# Side-chain review of a minibinder for ribonuclease H

The target is ribonuclease H, an enzyme that cleaves the RNA strand of RNA–DNA hybrids.

Target sequence: MTDSMTNRWVAYTDGACAPTNPGPAAWGVVVFAPDGAETAADNGFIGPGTNQIAEITAAIEGLSRTPEGAAVELVSDSQYVLKGLSEWRAGWERRGFRNAKGDPVANLELWKRLFAVADARKVSVRWVRGHQGNVNNERADRLAVAALQKARGGA

The site combines helical residues, among them Gln52, Gln79, Tyr80, Lys83, Trp88 and Trp92, with Trp127 on a strand. Loops contribute Thr20 to Pro22, Pro104 to Asn107, and Arg129.

The starting binder has 64 residues: MSPFSKEQREALARAAGNGLDAVDRIMDAYWDLVERKVGPDDRVYEYLDDAMQGLLHLVAYLQQ

Predicted structure:
Amino acid sequence: MTDSMTNRWVAYTDGACAPTNPGPAAWGVVVFAPDGAETAADNGFIGPGTNQIAEITAAIEGLSRTPEGAAVELVSDSQYVLKGLSEWRAGWERRGFRNAKGDPVANLELWKRLFAVADARKVSVRWVRGHQGNVNNERADRLAVAALQKARGGA
Amino acid sequence: MSPFSKEQREALARAAGNGLDAVDRIMDAYWDLVERKVGPDDRVYEYLDDAMQGLLHLVAYLQQ
């Protein structure tokens, strides 16, 4: 059955960090317009990072490829990114983005960038289990891995 | 002042990164159970989130 609720953009995003974590990090995204047209399939190398840095960056890059003001569904296999956007933010703002020890929440500057990009749109989130047959999540993953391979093997 | 050399800090950061990978796998398993209507369990989630934040801060500190 075809989903008839395509009244919003859909951004599939995934990060990769290999061969070590921390280590080289990269992102991949695939973006669809409300009419179902694929409008972007892109990737990029980040440099030194973590899996979490890669995932936040991928979400920023995917949302950035949608128009400001648009309704966008962000699809990711990263509970870290999706919970940060959908559940943790309010508590973080209430506590000034500090944990109980007084340290800033991890990756705060990336989170601020993600929040700014998301706030310029009307974002909803959807979690998918990675590597479990979602075609476009797997495409985003392969794009991220390709960016890592290009950076490591480029001659 | 940290007593660790750059190389020692990098080694500890890589070990902490292995921990982050493990927390990610446990988080995936947890949410798989929730998707199958076995849960949620807020205490399990809170422990996993605390571990992730601690390891992320440790990596950032070691690599400054």

All structures here are computed, and every verdict on binding comes from prediction rather than measurement. Each round makes one swap in the template, meaning the best design so far.

## The binder's helical surfaces

Round 1 tries A13F in helix 1, which makes a poorer predicted binder than the template, here the starting design. A methyl group becomes a bulky aromatic side chain, but neither design can be placed reliably on the target, so contacts offer no explanation.

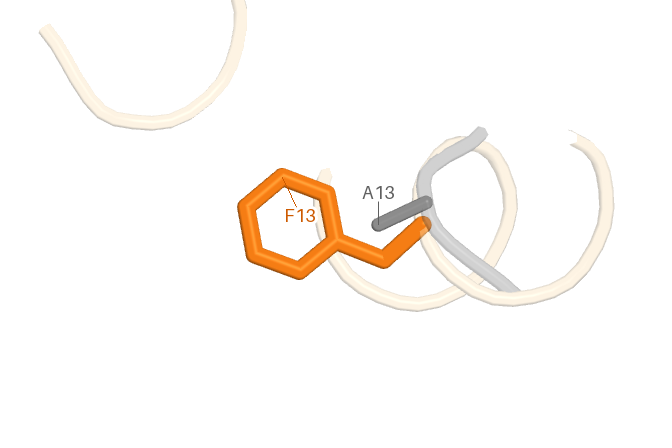
A13F, with the old binder overlaid on the new pose and no target residue near enough to draw; close-ups show the old side chain in gray, the new in orange and target residues in blue. Only one of the repeated predictions is pictured each time, with dashes for its possible hydrogen bonds; the text follows the consensus of the predictions, so the two can differ.

In round 2, the Q53K variant should bind less tightly than the template. The swap puts a positive charge in place of a neutral amide on helix 2. With the binding mode uncertain before and after, what that charge meets is unknown.

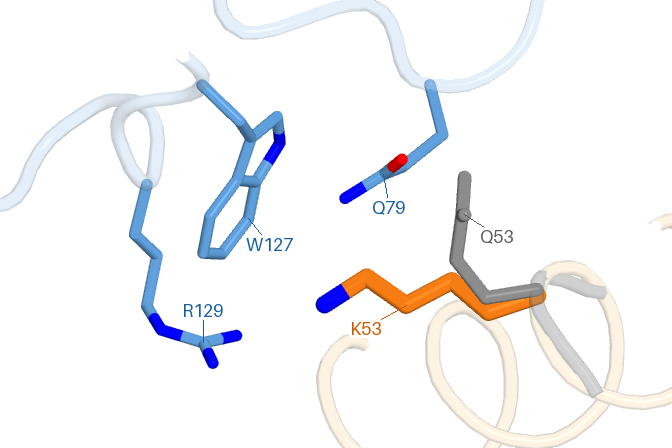
Q53K near target Gln79, Trp127 and Arg129, with the old binder overlaid on the new pose.

The computed outcome for V59S in round 3 is a loss against the template. Serine offers helix 2 less nonpolar surface than valine does, which may matter, though there is no dependable complex to confirm it.

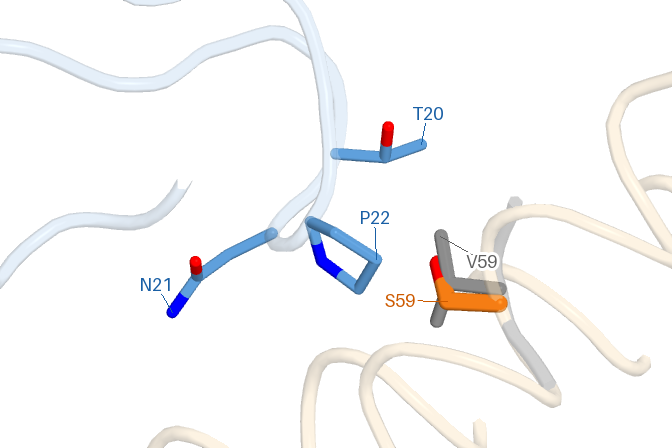
V59S near target Thr20, Asn21 and Pro22, with the old binder overlaid on the new pose.

After L56K in round 4, the binder is predicted to hold the target more loosely than the template does. A hydrophobic side chain on helix 2 becomes charged, and the binder's placement remains unresolved.

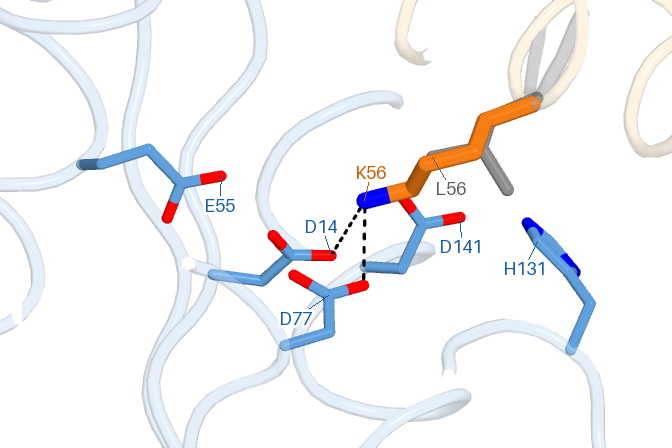
L56K near target Asp14, Glu55, Asp77, His131 and Asp141, with the old binder overlaid on the new pose.

Round 5 tests Q53Y, and its modelled affinity is lower than the template's. Tyrosine keeps a hydrogen-bonding group and adds a large ring, but no target partner can be assigned with confidence.

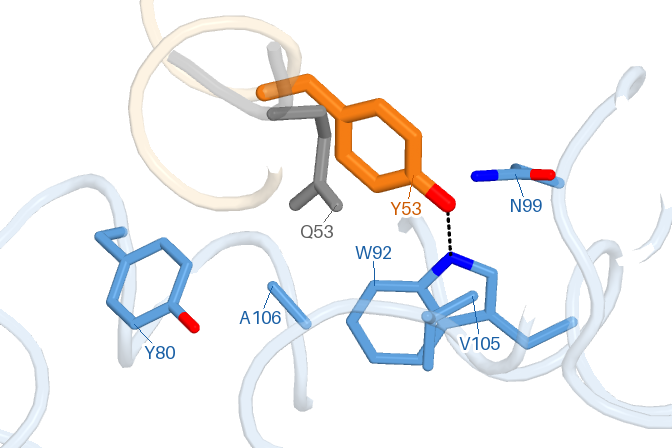
Q53Y near target Tyr80, Trp92, Asn99, Val105 and Ala106.

Given Q53M in round 6, the variant is expected to fall short of the template. Charged, aromatic and flexible nonpolar replacements all trail glutamine, suggesting that its amide is useful, although these uncertain structures cannot show how.

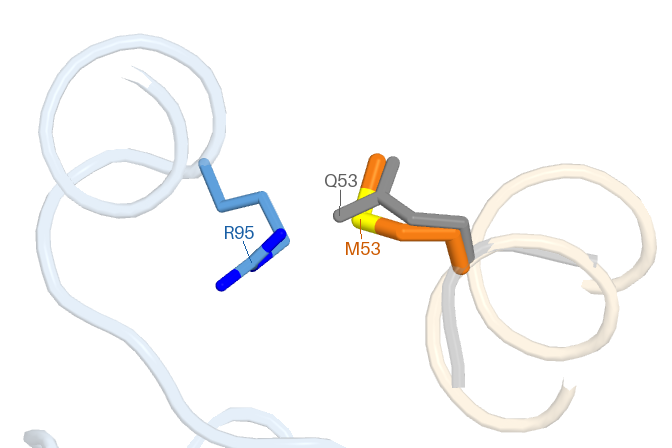
Q53M near target Arg95, with the old binder overlaid on the new pose.

## Along binder helix 1

In round 7, D21E makes a poorer predicted binder than the template. The charge is unchanged and the side chain grows by one methylene. Length may therefore matter, but neither design docks convincingly enough to say why.

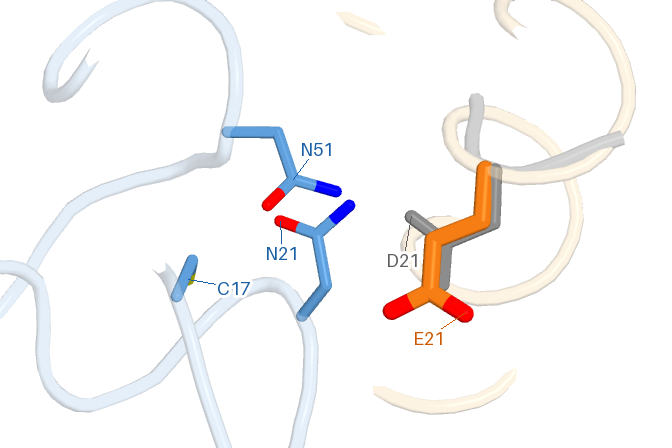
D21E near target Cys17, Asn21 and Asn51.

The A13Y variant of round 8 should bind about as well as the template. The template has no settled placement for Ala13, and the new tyrosine only grazes target Thr50. The starting design remains the template.

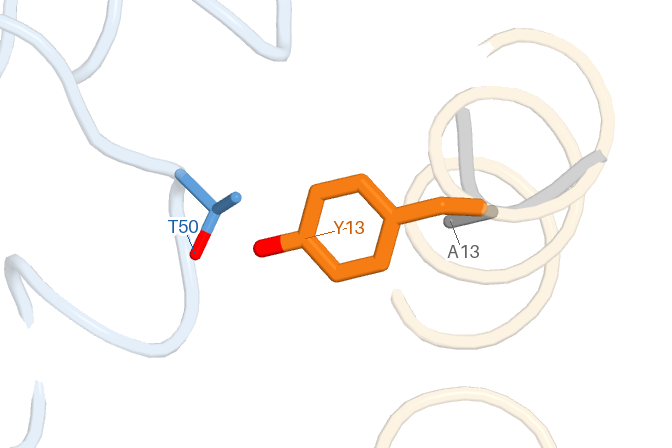
A13Y near target Thr50, with the old binder overlaid on the new pose.

For W31A in round 9, the predicted outcome is a large gain over the template. With Trp31 the binder has no well-defined binding mode; with Ala31 it has one, in which the small side chain rests against target Gln79 and Trp127. The likely inference is that the binder's indole is too bulky to let helix 1 seat there. W31A is carried forward.

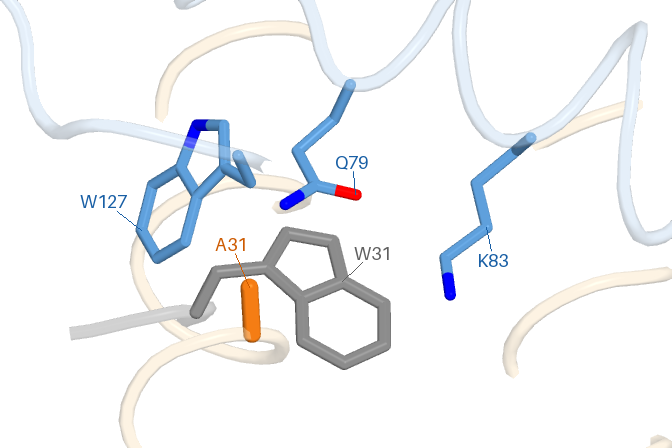
W31A near target Gln79, Lys83 and Trp127.

## Helix 2 at target Trp88, Trp92 and Pro22

After D49E in round 10, the binder is predicted to hold the target more tightly than the template does. Asp49 lies against target Trp88 and Trp92 and hydrogen-bonds to Trp92. Glu49 keeps that bond and the Trp88 contact, while the packing against Trp92 drops away. The contacts alone do not explain the gain, though a longer side chain may reach this surface more comfortably. D49E joins the template.

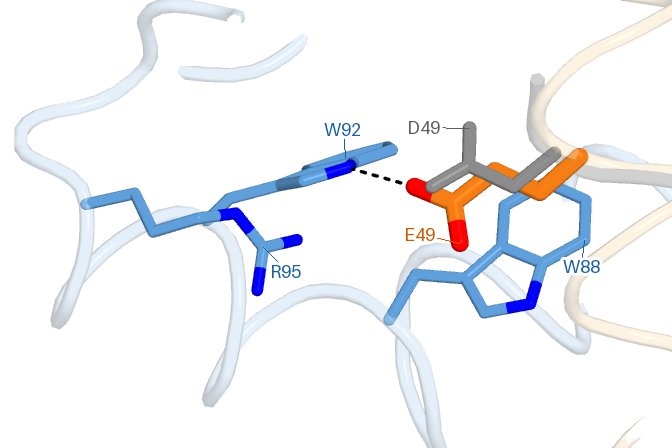
D49E near target Trp88, Trp92 and Arg95.

Round 11 tests E49M, whose modelled affinity is about the same as the template's. Methionine gives up the hydrogen bond to target Trp92 but lies against both tryptophans. Elsewhere, binder Met27 reaches target Tyr80 and binder Glu35 forms a salt bridge with target Arg129, while binder Asp32 leaves target Trp127. These changes may offset one another, and the hydrogen bond appears replaceable. Glu49 stays.

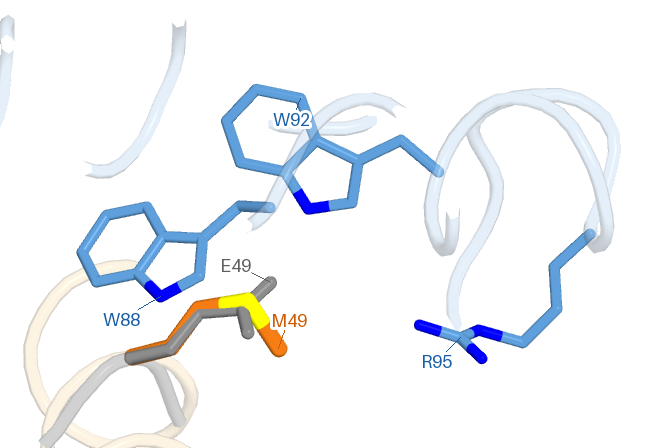
E49M near target Trp88, Trp92 and Arg95.

Given Q63D in round 12, the variant is expected to roughly equal the template. Gln63, at the end of helix 2, touches target Pro22, whereas the shorter aspartate makes no lasting contact. This peripheral interaction seems to contribute little, and the swap is not kept.

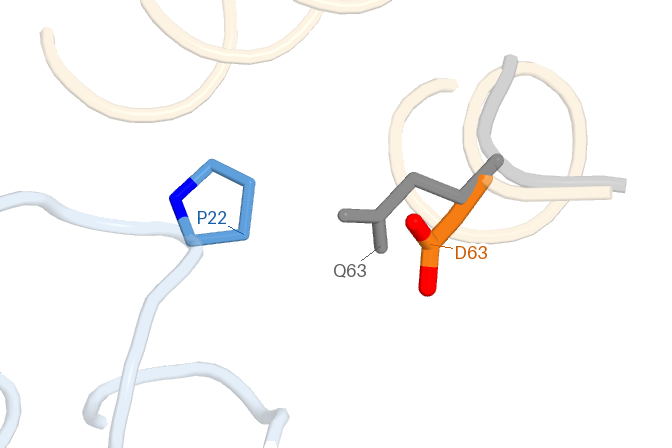
Q63D near target Pro22.

## Around target Gln52, Gln79 and Tyr80

In round 13, M27W makes a poorer predicted binder than the template. Met27 on helix 1 fits against target Gln79, Lys83 and Trp88, and tryptophan loses the Lys83 contact. Binder Asp32 also parts from target Trp127, although binder Asp21 gains a hydrogen bond to target Asn51. A rigid ring probably shifts the helix where flexible methionine can adapt.

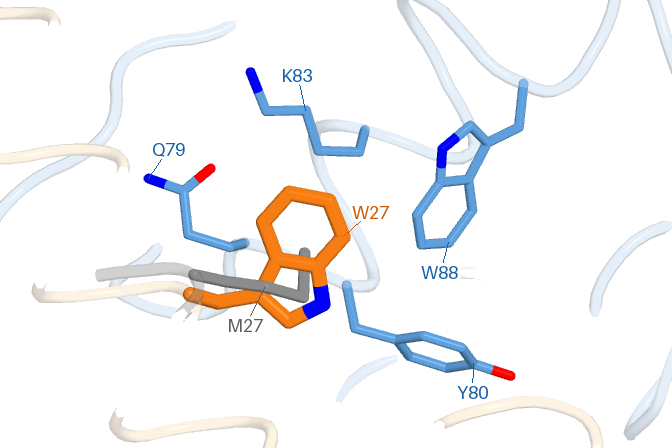
M27W near target Gln79, Tyr80, Lys83 and Trp88.

The D24T variant of round 14 should bind about as well as the template. Asp24 on helix 1 hydrogen-bonds to target Gln52, which threonine merely brushes. The bond seems to add little, perhaps because water can satisfy the same groups. The template keeps Asp24.

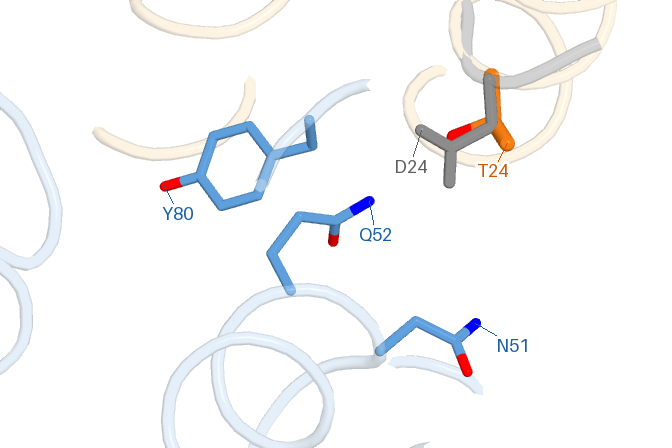
D24T near target Asn51, Gln52 and Tyr80.

Round 15 applies L56K to the current template, and the computed outcome is a large loss. Leu56 on helix 2 nestles among target Gln52, Tyr80 and Ala106; with lysine, the binder no longer has a reliable placement. Burying a charge among these neutral residues is probably costly, a reading consistent with round 4.

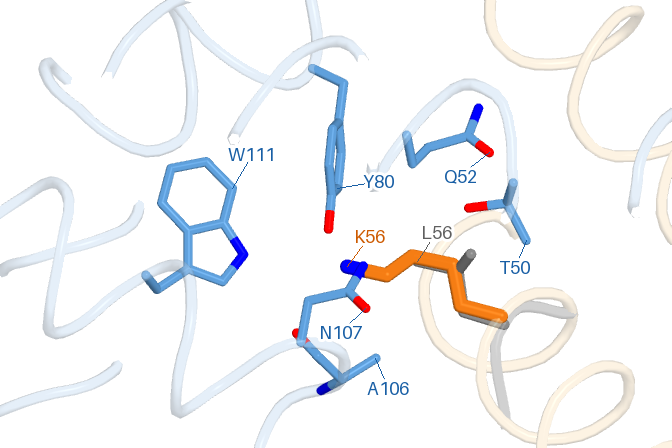
L56K near target Gln52, Tyr80, Ala106 and Trp111, with the variant overlaid on the earlier design's pose.

## Helix 1 at the target's Thr20–Pro22 loop

After R14N in round 16, the binder is predicted to hold on about as tightly as the template does. Arg14 leans on target Thr20, while asparagine only skims Thr20, Asn21 and Pro22. Binder Asp21 picks up a hydrogen bond to target Asn51. Neither arginine's length nor its charge looks essential, but the template is unchanged.

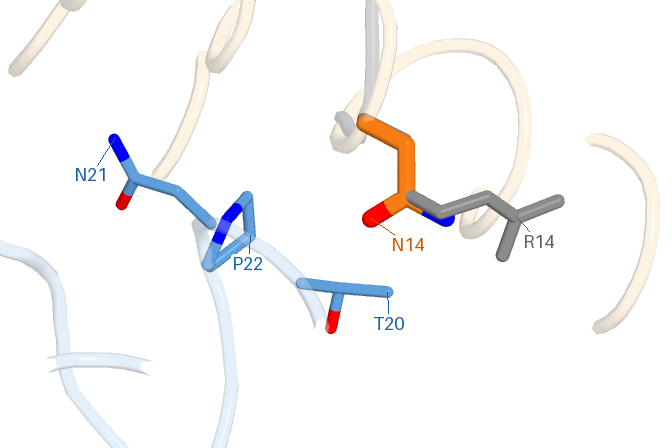
R14N near target Thr20, Asn21 and Pro22.

Round 17 tests D21I, and its modelled affinity is lower than the template's. Asp21 hydrogen-bonds to target Asn21, whereas isoleucine cannot and makes only glancing contact with Asn21 and Asn51. New hydrogen bonds link the binder's Gly17 backbone to target Asn21 and binder Asp24 to target Asn51, and binder Glu35 pairs with target Arg129, without making up the difference. Taken with D21E, this suggests that a short polar side chain suits the position.

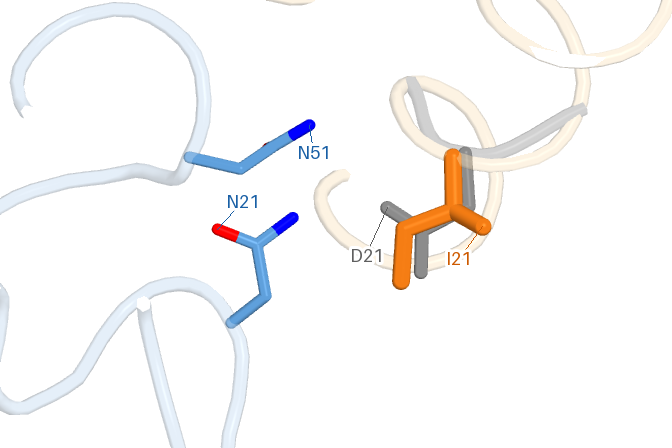
D21I near target Asn21 and Asn51.

## Helix 2 at target Lys83 and Glu87

Given Y45D in round 18, the variant is expected to surpass the template. Tyr45 lies against target Lys83, and aspartate turns that contact into a salt bridge. It also brings a negative charge close to target Glu87, but the attraction apparently outweighs the repulsion. Y45D is kept.

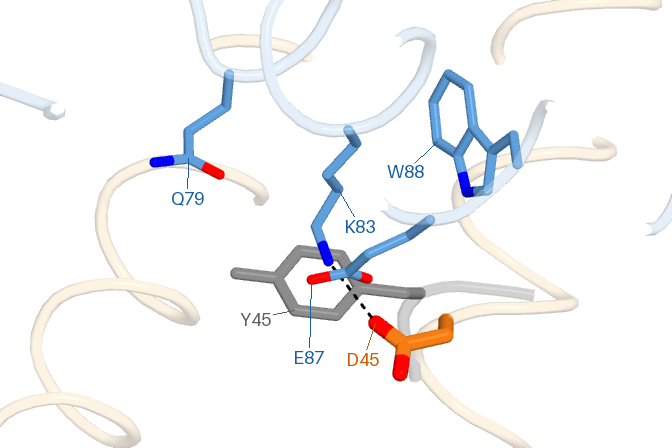
Y45D near target Gln79, Lys83, Glu87 and Trp88.

## The whole interface

The best design of the series carries W31A, Y45D and D49E. It is predicted to bind far better than the starting design, and its interface is modelled with confidence.

Final sequence: MSPFSKEQREALARAAGNGLDAVDRIMDAYADLVERKVGPDDRVDEYLEDAMQGLLHLVAYLQQ

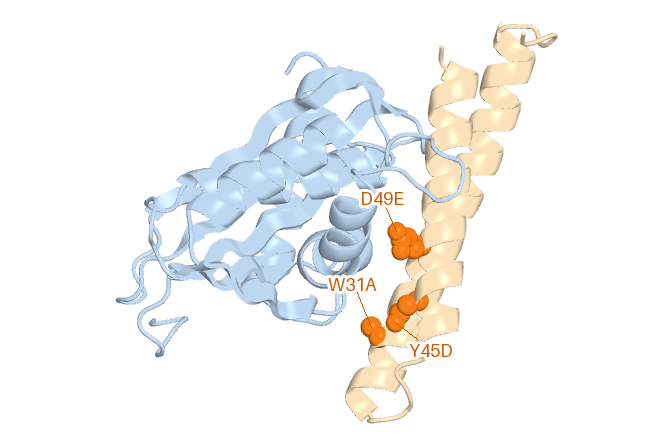
The final complex, with the target in pale blue, the binder in pale orange and side chains that differ from the start as orange spheres.

The predictions favor two features most strongly: a small residue at binder position 31, against target Gln79 and Trp127, and a hydrophobic leucine at 56, among target Gln52, Tyr80 and Ala106. They also prefer aspartate at 45 opposite target Lys83 and flexible methionine at 27. Beside target Trp88 and Trp92, position 49 does best with a longer side chain, either glutamate or methionine.

Along the target's loops, the predictions favor keeping binder Asp21, Gln53 and Val59. In the final model, Asp21 hydrogen-bonds to target Asn21, Gln53 hydrogen-bonds to the backbone of target Ala106, and Val59 rests on target Pro22. The case for positions 53 and 59 is less secure, since their swaps come from complexes of uncertain geometry. Binder positions 14, 24 and 63 each tolerate the one replacement tried.

The choices to avoid, by these predictions, are tryptophan at binder position 27 or 31, lysine at 56, glutamate or isoleucine at 21, serine at 59, and lysine, tyrosine or methionine at 53. Phenylalanine at 13 is also disfavored, although tyrosine is tolerated there, so size alone is unlikely to be the reason.